Engineer: The target is pimeloyl-[acyl-carrier protein] methyl ester esterase from Acinetobacter.

Target sequence: MGVLPLQPLAHELQQQGHRVSIYDIFDPDQIPTALIHEALNANVLVGWSLGGQLAVTLSAYLLTRDQQVRPVITLASNPCFVASSHWPHAMPVQAFDQFQQQYLIHSDATLKQFYFNICRGDKNAKIQWQTLLKGVFKPNEPLYVQGLQWLKQLDVLEALKKIPSHHIFAAHDQLVPMTAVHALQQQYSCEVIQGVSHSFPVFYAKMTAERIQNYLQQQ

Starting minibinder: MPANRMSPEDKAALRRLIAAHRAGGDERDLADASFLEQFLDMFDMIDDDDTEENREFFEANAEILGEFGQAPRVSESIREFVEEFQRRRRAAA

The two are predicted to dock like this:
Amino acid sequence: MGVLPLQPLAHELQQQGHRVSIYDIFDPDQIPTALIHEALNANVLVGWSLGGQLAVTLSAYLLTRDQQVRPVITLASNPCFVASSHWPHAMPVQAFDQFQQQYLIHSDATLKQFYFNICRGDKNAKIQWQTLLKGVFKPNEPLYVQGLQWLKQLDVLEALKKIPSHHIFAAHDQLVPMTAVHALQQQYSCEVIQGVSHSFPVFYAKMTAERIQNYLQQQ
Amino acid sequence: MPANRMSPEDKAALRRLIAAHRAGGDERDLADASFLEQFLDMFDMIDDDDTEENREFFEANAEILGEFGQAPRVSESIREFVEEFQRRRRAAA
């Protein structure tokens, strides 16, 4: 999906006085040097969906580098997106495997349906979907295959124990179940936005920026 | 049939196709069944209103279904369903 969908959010955060850098998803085992250099100067990391898992991974890595704690704010994320015995609050393994196989066989059609699932649950899902299809869709992106692998493999539950975090969820999210929210809020700062879907960081940038700012001001 | 909805006959055919692929049981058939279910769900989201939003949503889904049906790995029954659906859609336009 690239960084383009989050540019409105970055703009709203800049209007609030923040210096903002946006990065695309990256290999958690080979963090780009340019990203490390920028992130060493950051006070907080924010990540949407898979980017939330990667932000946690990056914050934990930086902690080993300079002994400084960088809080993470996740947006519509899950510490583990694929269910397991120790974290059942995610997509069933069989459902994820079916999706991954469909992507390898019918990449464009599968990706377009995935974009709808990002929007599904919002009253404006149909309009949001058309916006993504017209403005964001890129066929045959090799990074998406790697991103699916990282979604299947990443489990950031242990890293989260070492890092202050705030987790913002959508009540109608089709990719992150409410059972994950209930499990996380027992130990972590969480909030749930009513009336929105997994797409909220893209389509409700001002509201999202305000919630991020509210959390940061209370720290 | 309204131009911005899948007919009840086509939905029934789609349900039978989903059931057949689930009954087949191999990993590819199950994945195709899951994908077809999402099409059915999305077509069911189109209400009776003849709005530009519903028309665009129907057309996008019909186009994606057409792309799916032309893929080299789909079963003959999926290809046949999609070809007939597209023929009826073009005739209705």

All structures and outcomes here come from computational prediction rather than measurement.

What does Q38Y/D41Y do in the binder's second helix?

Analyst: The pair is predicted to be harmful. Binder Q38 hydrogen-bonds to target N117 and the backbone of Q113, while binder D41 forms a salt bridge with target R120. The tyrosines pack here and hydrogen-bond to N117 and R120, but the backbone bond and charge pairing disappear. Either loss could matter, and the starting design stays.

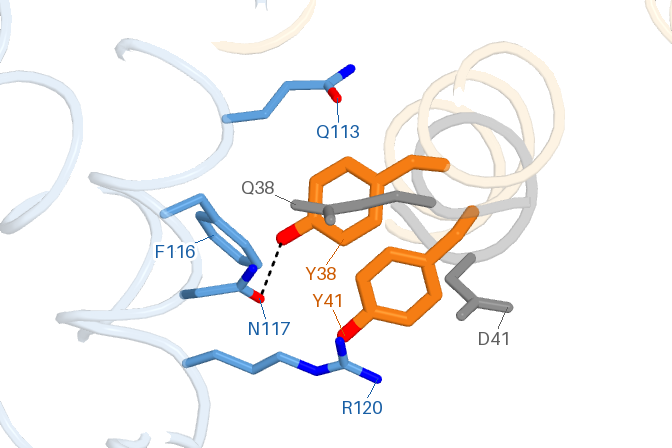
Q38Y/D41Y beside target Q113, F116, N117 and R120, with old side chains gray, new ones orange and target residues blue. In every panel, a dashed line is a polar contact in that particular model; the description keeps to bonds found in a majority of the models.

Engineer: What about D41W alone?

Analyst: It is predicted to be very harmful. Tryptophan finds no lasting contact, the binder shifts, and its Q38 lets go of target Q113. This suggests that a large ring cannot replace a carboxylate facing the target's positively charged R120.

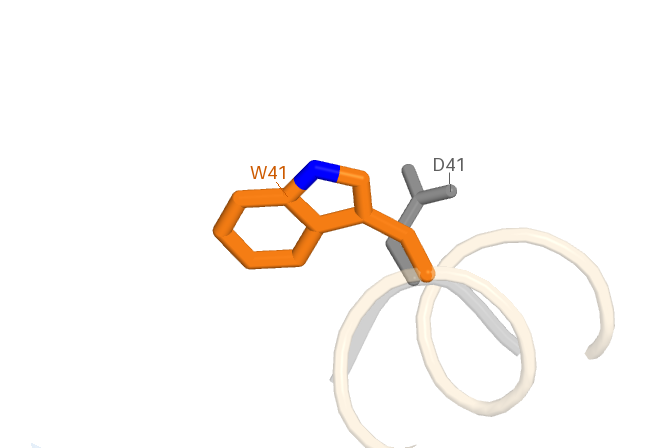
D41W, with the old binder superimposed on the new pose.

Engineer: How does I64L fare in the third helix?

Analyst: That swap is predicted to be harmless, without a gain, so I64 stays. Both isomers rest against target A109, K112 and W129. Some packing elsewhere drops away, but this patch seems to accept either branching pattern.

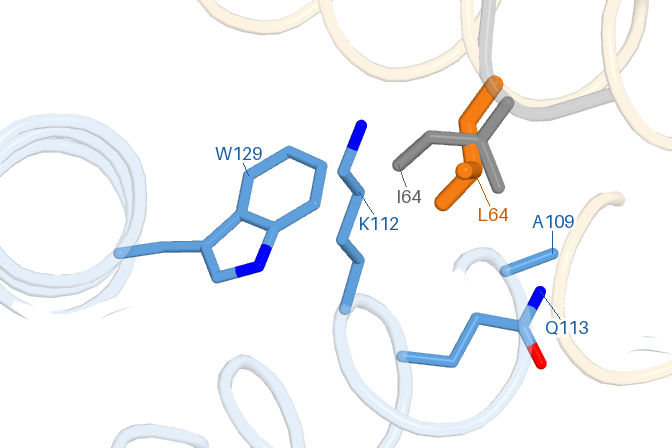
I64L among target A109, K112, Q113 and W129.

Engineer: And M42F, in the second helix?

Analyst: The prediction is that it is harmless, and it is not adopted. Phenylalanine lies against target F116 and W129 as methionine does, although the binder sits differently. Both offer nonpolar surface, which probably suits these aromatic rings.

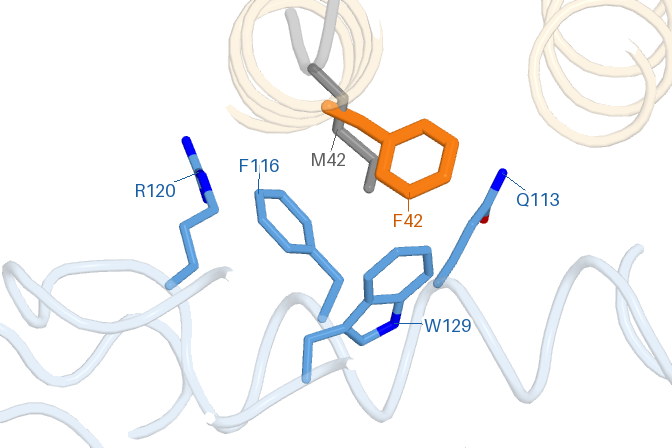
M42F near target Q113, F116, R120 and W129.

Engineer: What happens with D41N/F57I, one substitution in each of those helices?

Analyst: This mutant is predicted to be harmful. Asparagine resembles aspartate but has no charge, and the salt bridge to target R120 goes. Binder F57 spans target F116, K126 and W129, whereas isoleucine reaches only F116. The pose also moves, and the blame cannot be divided between the substitutions.

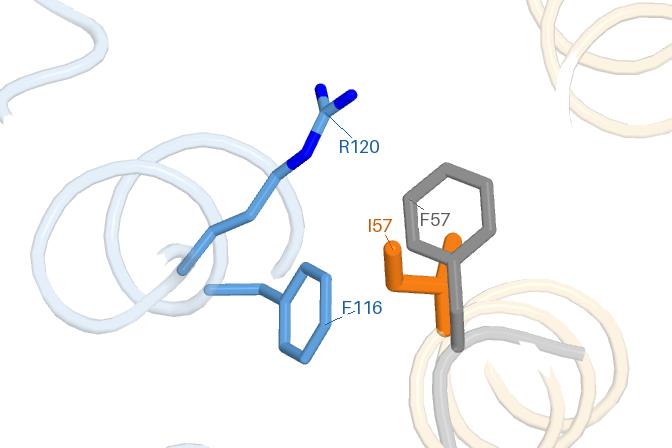
F57I with target F116 and R120, the old binder overlaid on the new pose.

Engineer: What about E27Y/V74N, in the second helix and a loop?

Analyst: Together they are predicted to be strongly harmful. Binder E27 and V74 only graze target Q101 and H106, respectively. Afterward the binder sits differently, its tyrosine brushing target P92 and its asparagine without a stable partner. Such faint contacts do not explain so large an effect.

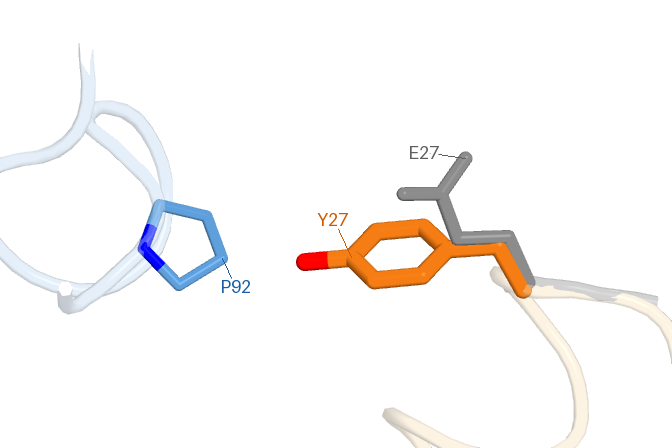
E27Y near target P92, with the old binder aligned to the new pose.

Engineer: How about M45Y/F57A, across the second and third helices?

Analyst: The combination is predicted to be harmless, and the start remains the best design so far. Binder M45 touches target F116 and bonds through its backbone to K126; tyrosine packs against both. Alanine at binder 57 keeps only the K126 contact. The new ring may offset the missing one, though neither substitution is seen alone.

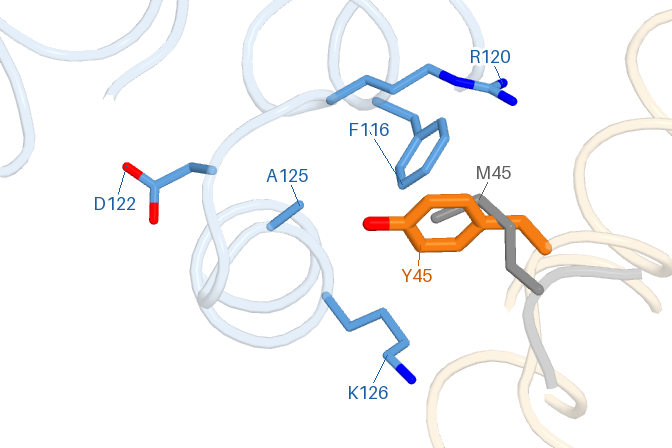
M45Y amid target F116, R120, D122, A125 and K126.

Engineer: What does A71S do in the loop after the third helix?

Analyst: It is predicted to be helpful and is carried forward. Alanine merely rests against target H106, while serine hydrogen-bonds to it. A small hydroxyl plausibly satisfies the histidine's polar ring while adding little bulk.

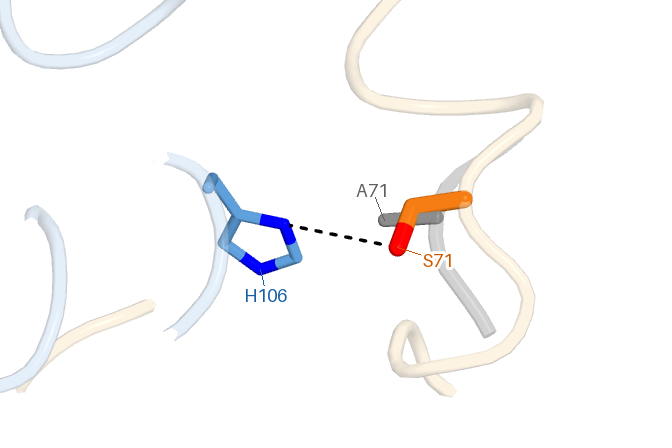
A71S beside target H106.

Engineer: And F68T, nearby in the third helix?

Analyst: Against the new best design, it is predicted to be harmful. Binder F68 leans on target H106, but threonine only skims target Q102, and the pose changes. The broad ring may help seat the binder in a way that a short side chain cannot.

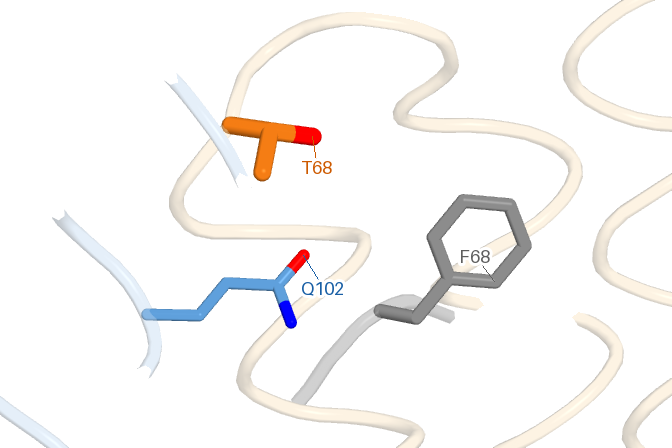
F68T and target Q102, with the old binder placed over the new pose.

Engineer: What comes of A60L in the same helix?

Analyst: Leucine is predicted to be harmless but no better, so it is left out. It extends alanine's contact with target W129 to Q130 and L133. There appears to be room here, yet extra nonpolar packing alone earns nothing evident.

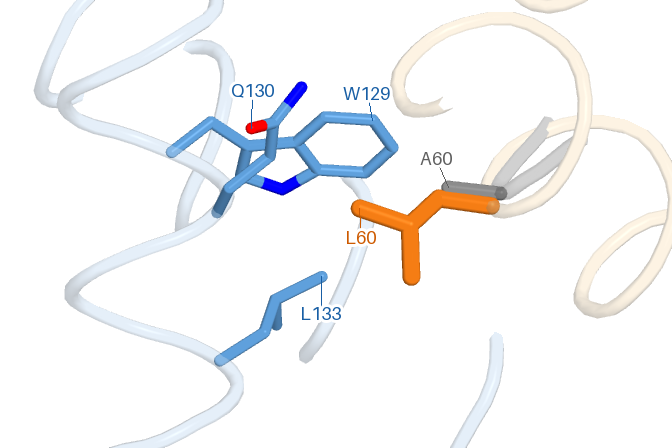
A60L facing target W129, Q130 and L133.

Engineer: How does Q38F fare in the second helix?

Analyst: This one is predicted to be severely harmful. Phenylalanine lies against target Q113 and F116 but cannot make glutamine's hydrogen bonds to N117 and the Q113 backbone. Binder M42 also loses touch with target W129. Those polar partners probably need a hydrogen-bonding side chain opposite them.

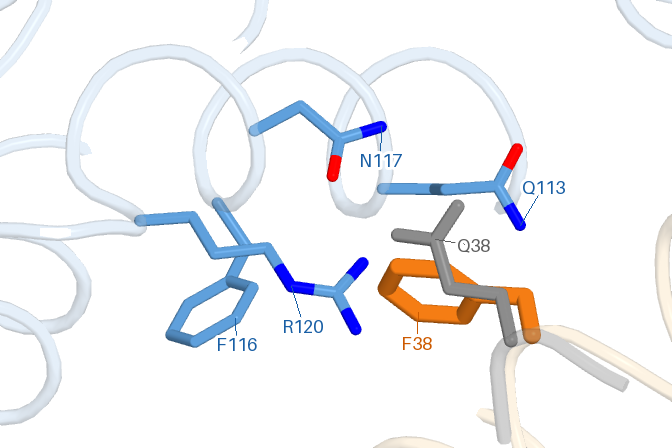
Q38F opposite target Q113, F116, N117 and R120.

Engineer: What about F35L/A60T, in the second and third helices?

Analyst: The pair is predicted to be very helpful, and both join A71S in the best design so far. Leucine keeps phenylalanine's contacts with target Q102, A109 and Q113, trades T110 for H106, and bonds through its backbone to Q113. Threonine retains alanine's contact with target W129 and adds a hydrogen bond to Q130. Binder D32 also switches its bond from target Q102 to H106, while binder S34 takes up Q102. Better seating and the new hydroxyl could both contribute, but neither substitution is isolated.

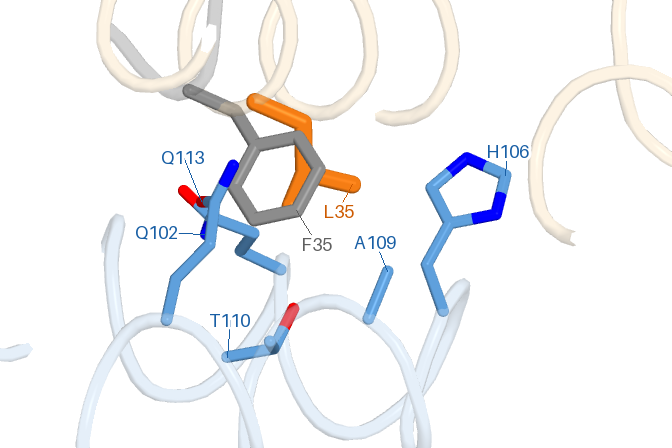
F35L among target Q102, H106, A109, T110 and Q113.

Engineer: What if that threonine changes, as T60S?

Analyst: Serine is predicted to be harmless, with no advantage, so threonine stays. It gives up packing against target Q130 but keeps the hydrogen bond to it and the W129 contact. Threonine's methyl group therefore looks dispensable.

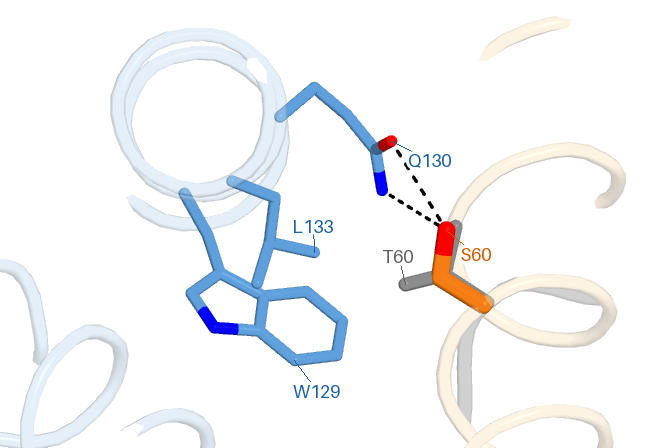
T60S next to target W129, Q130 and L133.

Engineer: And M45R/S71N, in the second helix and the loop?

Analyst: That mutant is predicted to be highly harmful. Arginine loses methionine's hold on target F116 and K126, perhaps because its charge is unwelcome near the lysine. Binder S71 only brushes target H106 in the current design, and asparagine makes no persistent contact. Binder L35 and Q38 also lose bonds to target Q113. Either substitution could be responsible.

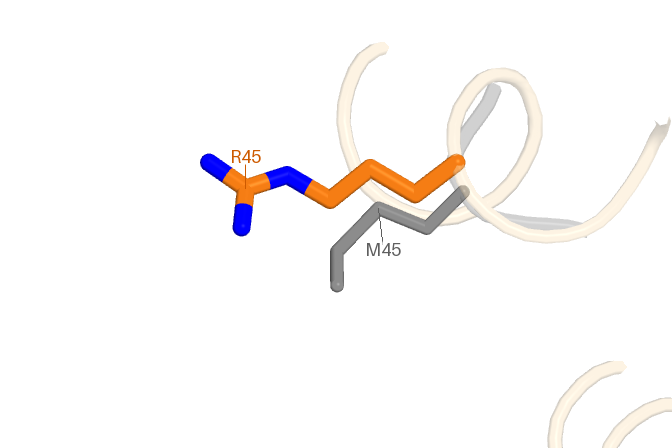
M45R, with the old binder superimposed on the new pose.

Engineer: What does D32L/E53Q do across the second and third helices?

Analyst: Removing these charges is predicted to be harmless, and the best design is unchanged. Leucine replaces aspartate's hydrogen bond to target H106 with packing against I105, while other contacts rearrange. Glutamine lies against target K126 and I127 just as glutamate does, suggesting that this contact does not require a charge.

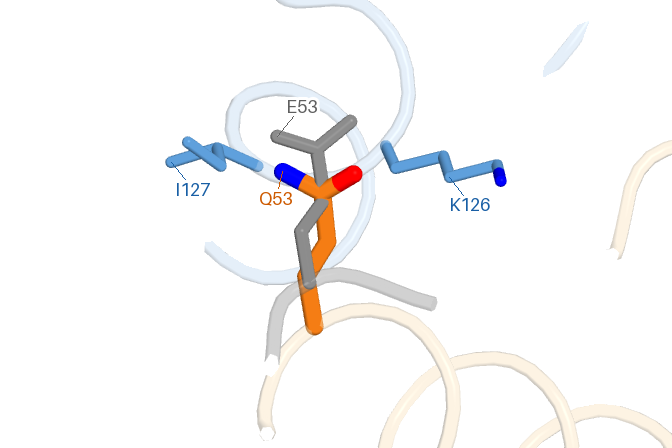
E53Q alongside target K126 and I127.

Engineer: How about M42R in the second helix?

Analyst: Arginine here is predicted to be harmless, though it is not kept. It preserves the packing against target F116 and W129, plausibly because its long chain and flat charged tip suit aromatic rings. It also hydrogen-bonds to target Q113, but binder L35 and Q38 lose their bonds to that residue, which may cancel any gain.

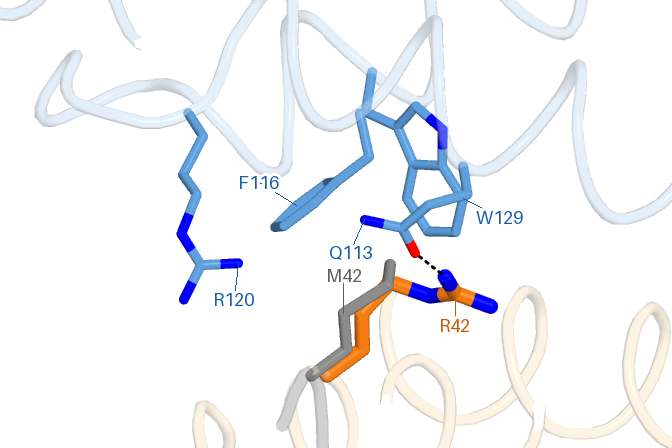
M42R with target Q113, F116, R120 and W129.

Engineer: Which design comes out best overall?

Analyst: The F35L/A60T/A71S mutant, which is predicted to be far better than the start.

Its sequence: MPANRMSPEDKAALRRLIAAHRAGGDERDLADASLLEQFLDMFDMIDDDDTEENREFFETNAEILGEFGQSPRVSESIREFVEEFQRRRRAAA

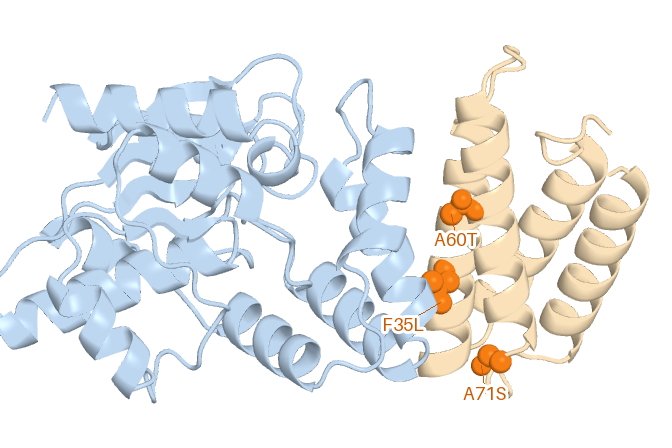
The final complex, with the target pale blue, the binder pale orange and the F35L/A60T/A71S side chains as orange spheres.

Engineer: What does this target want from a binder?

Analyst: The predictions favor two helices that combine nonpolar packing with specific polar contacts. They favor glutamine at binder 38 for target Q113 and N117, and aspartate at binder 41 for target R120. Binder 42, 45, 57 and 64 cover the patch around target F116 and W129 with mostly hydrophobic side chains. There is latitude here: 42 accepts phenylalanine or arginine, and 64 accepts leucine.

Near target H106, the predictions prefer phenylalanine at binder 68 and serine at 71. Leucine at binder 35 is favored together with a small hydroxyl side chain at 60, which reaches target Q130.

They argue against aromatic rings at binder 38 or 41 and against shrinking 68 to threonine. D41N/F57I, E27Y/V74N and M45R/S71N are disfavored as pairs. Where the binder meets target Q113, N117 and R120, added bulk appears to be a poor trade for a well-placed hydrogen bond or salt bridge.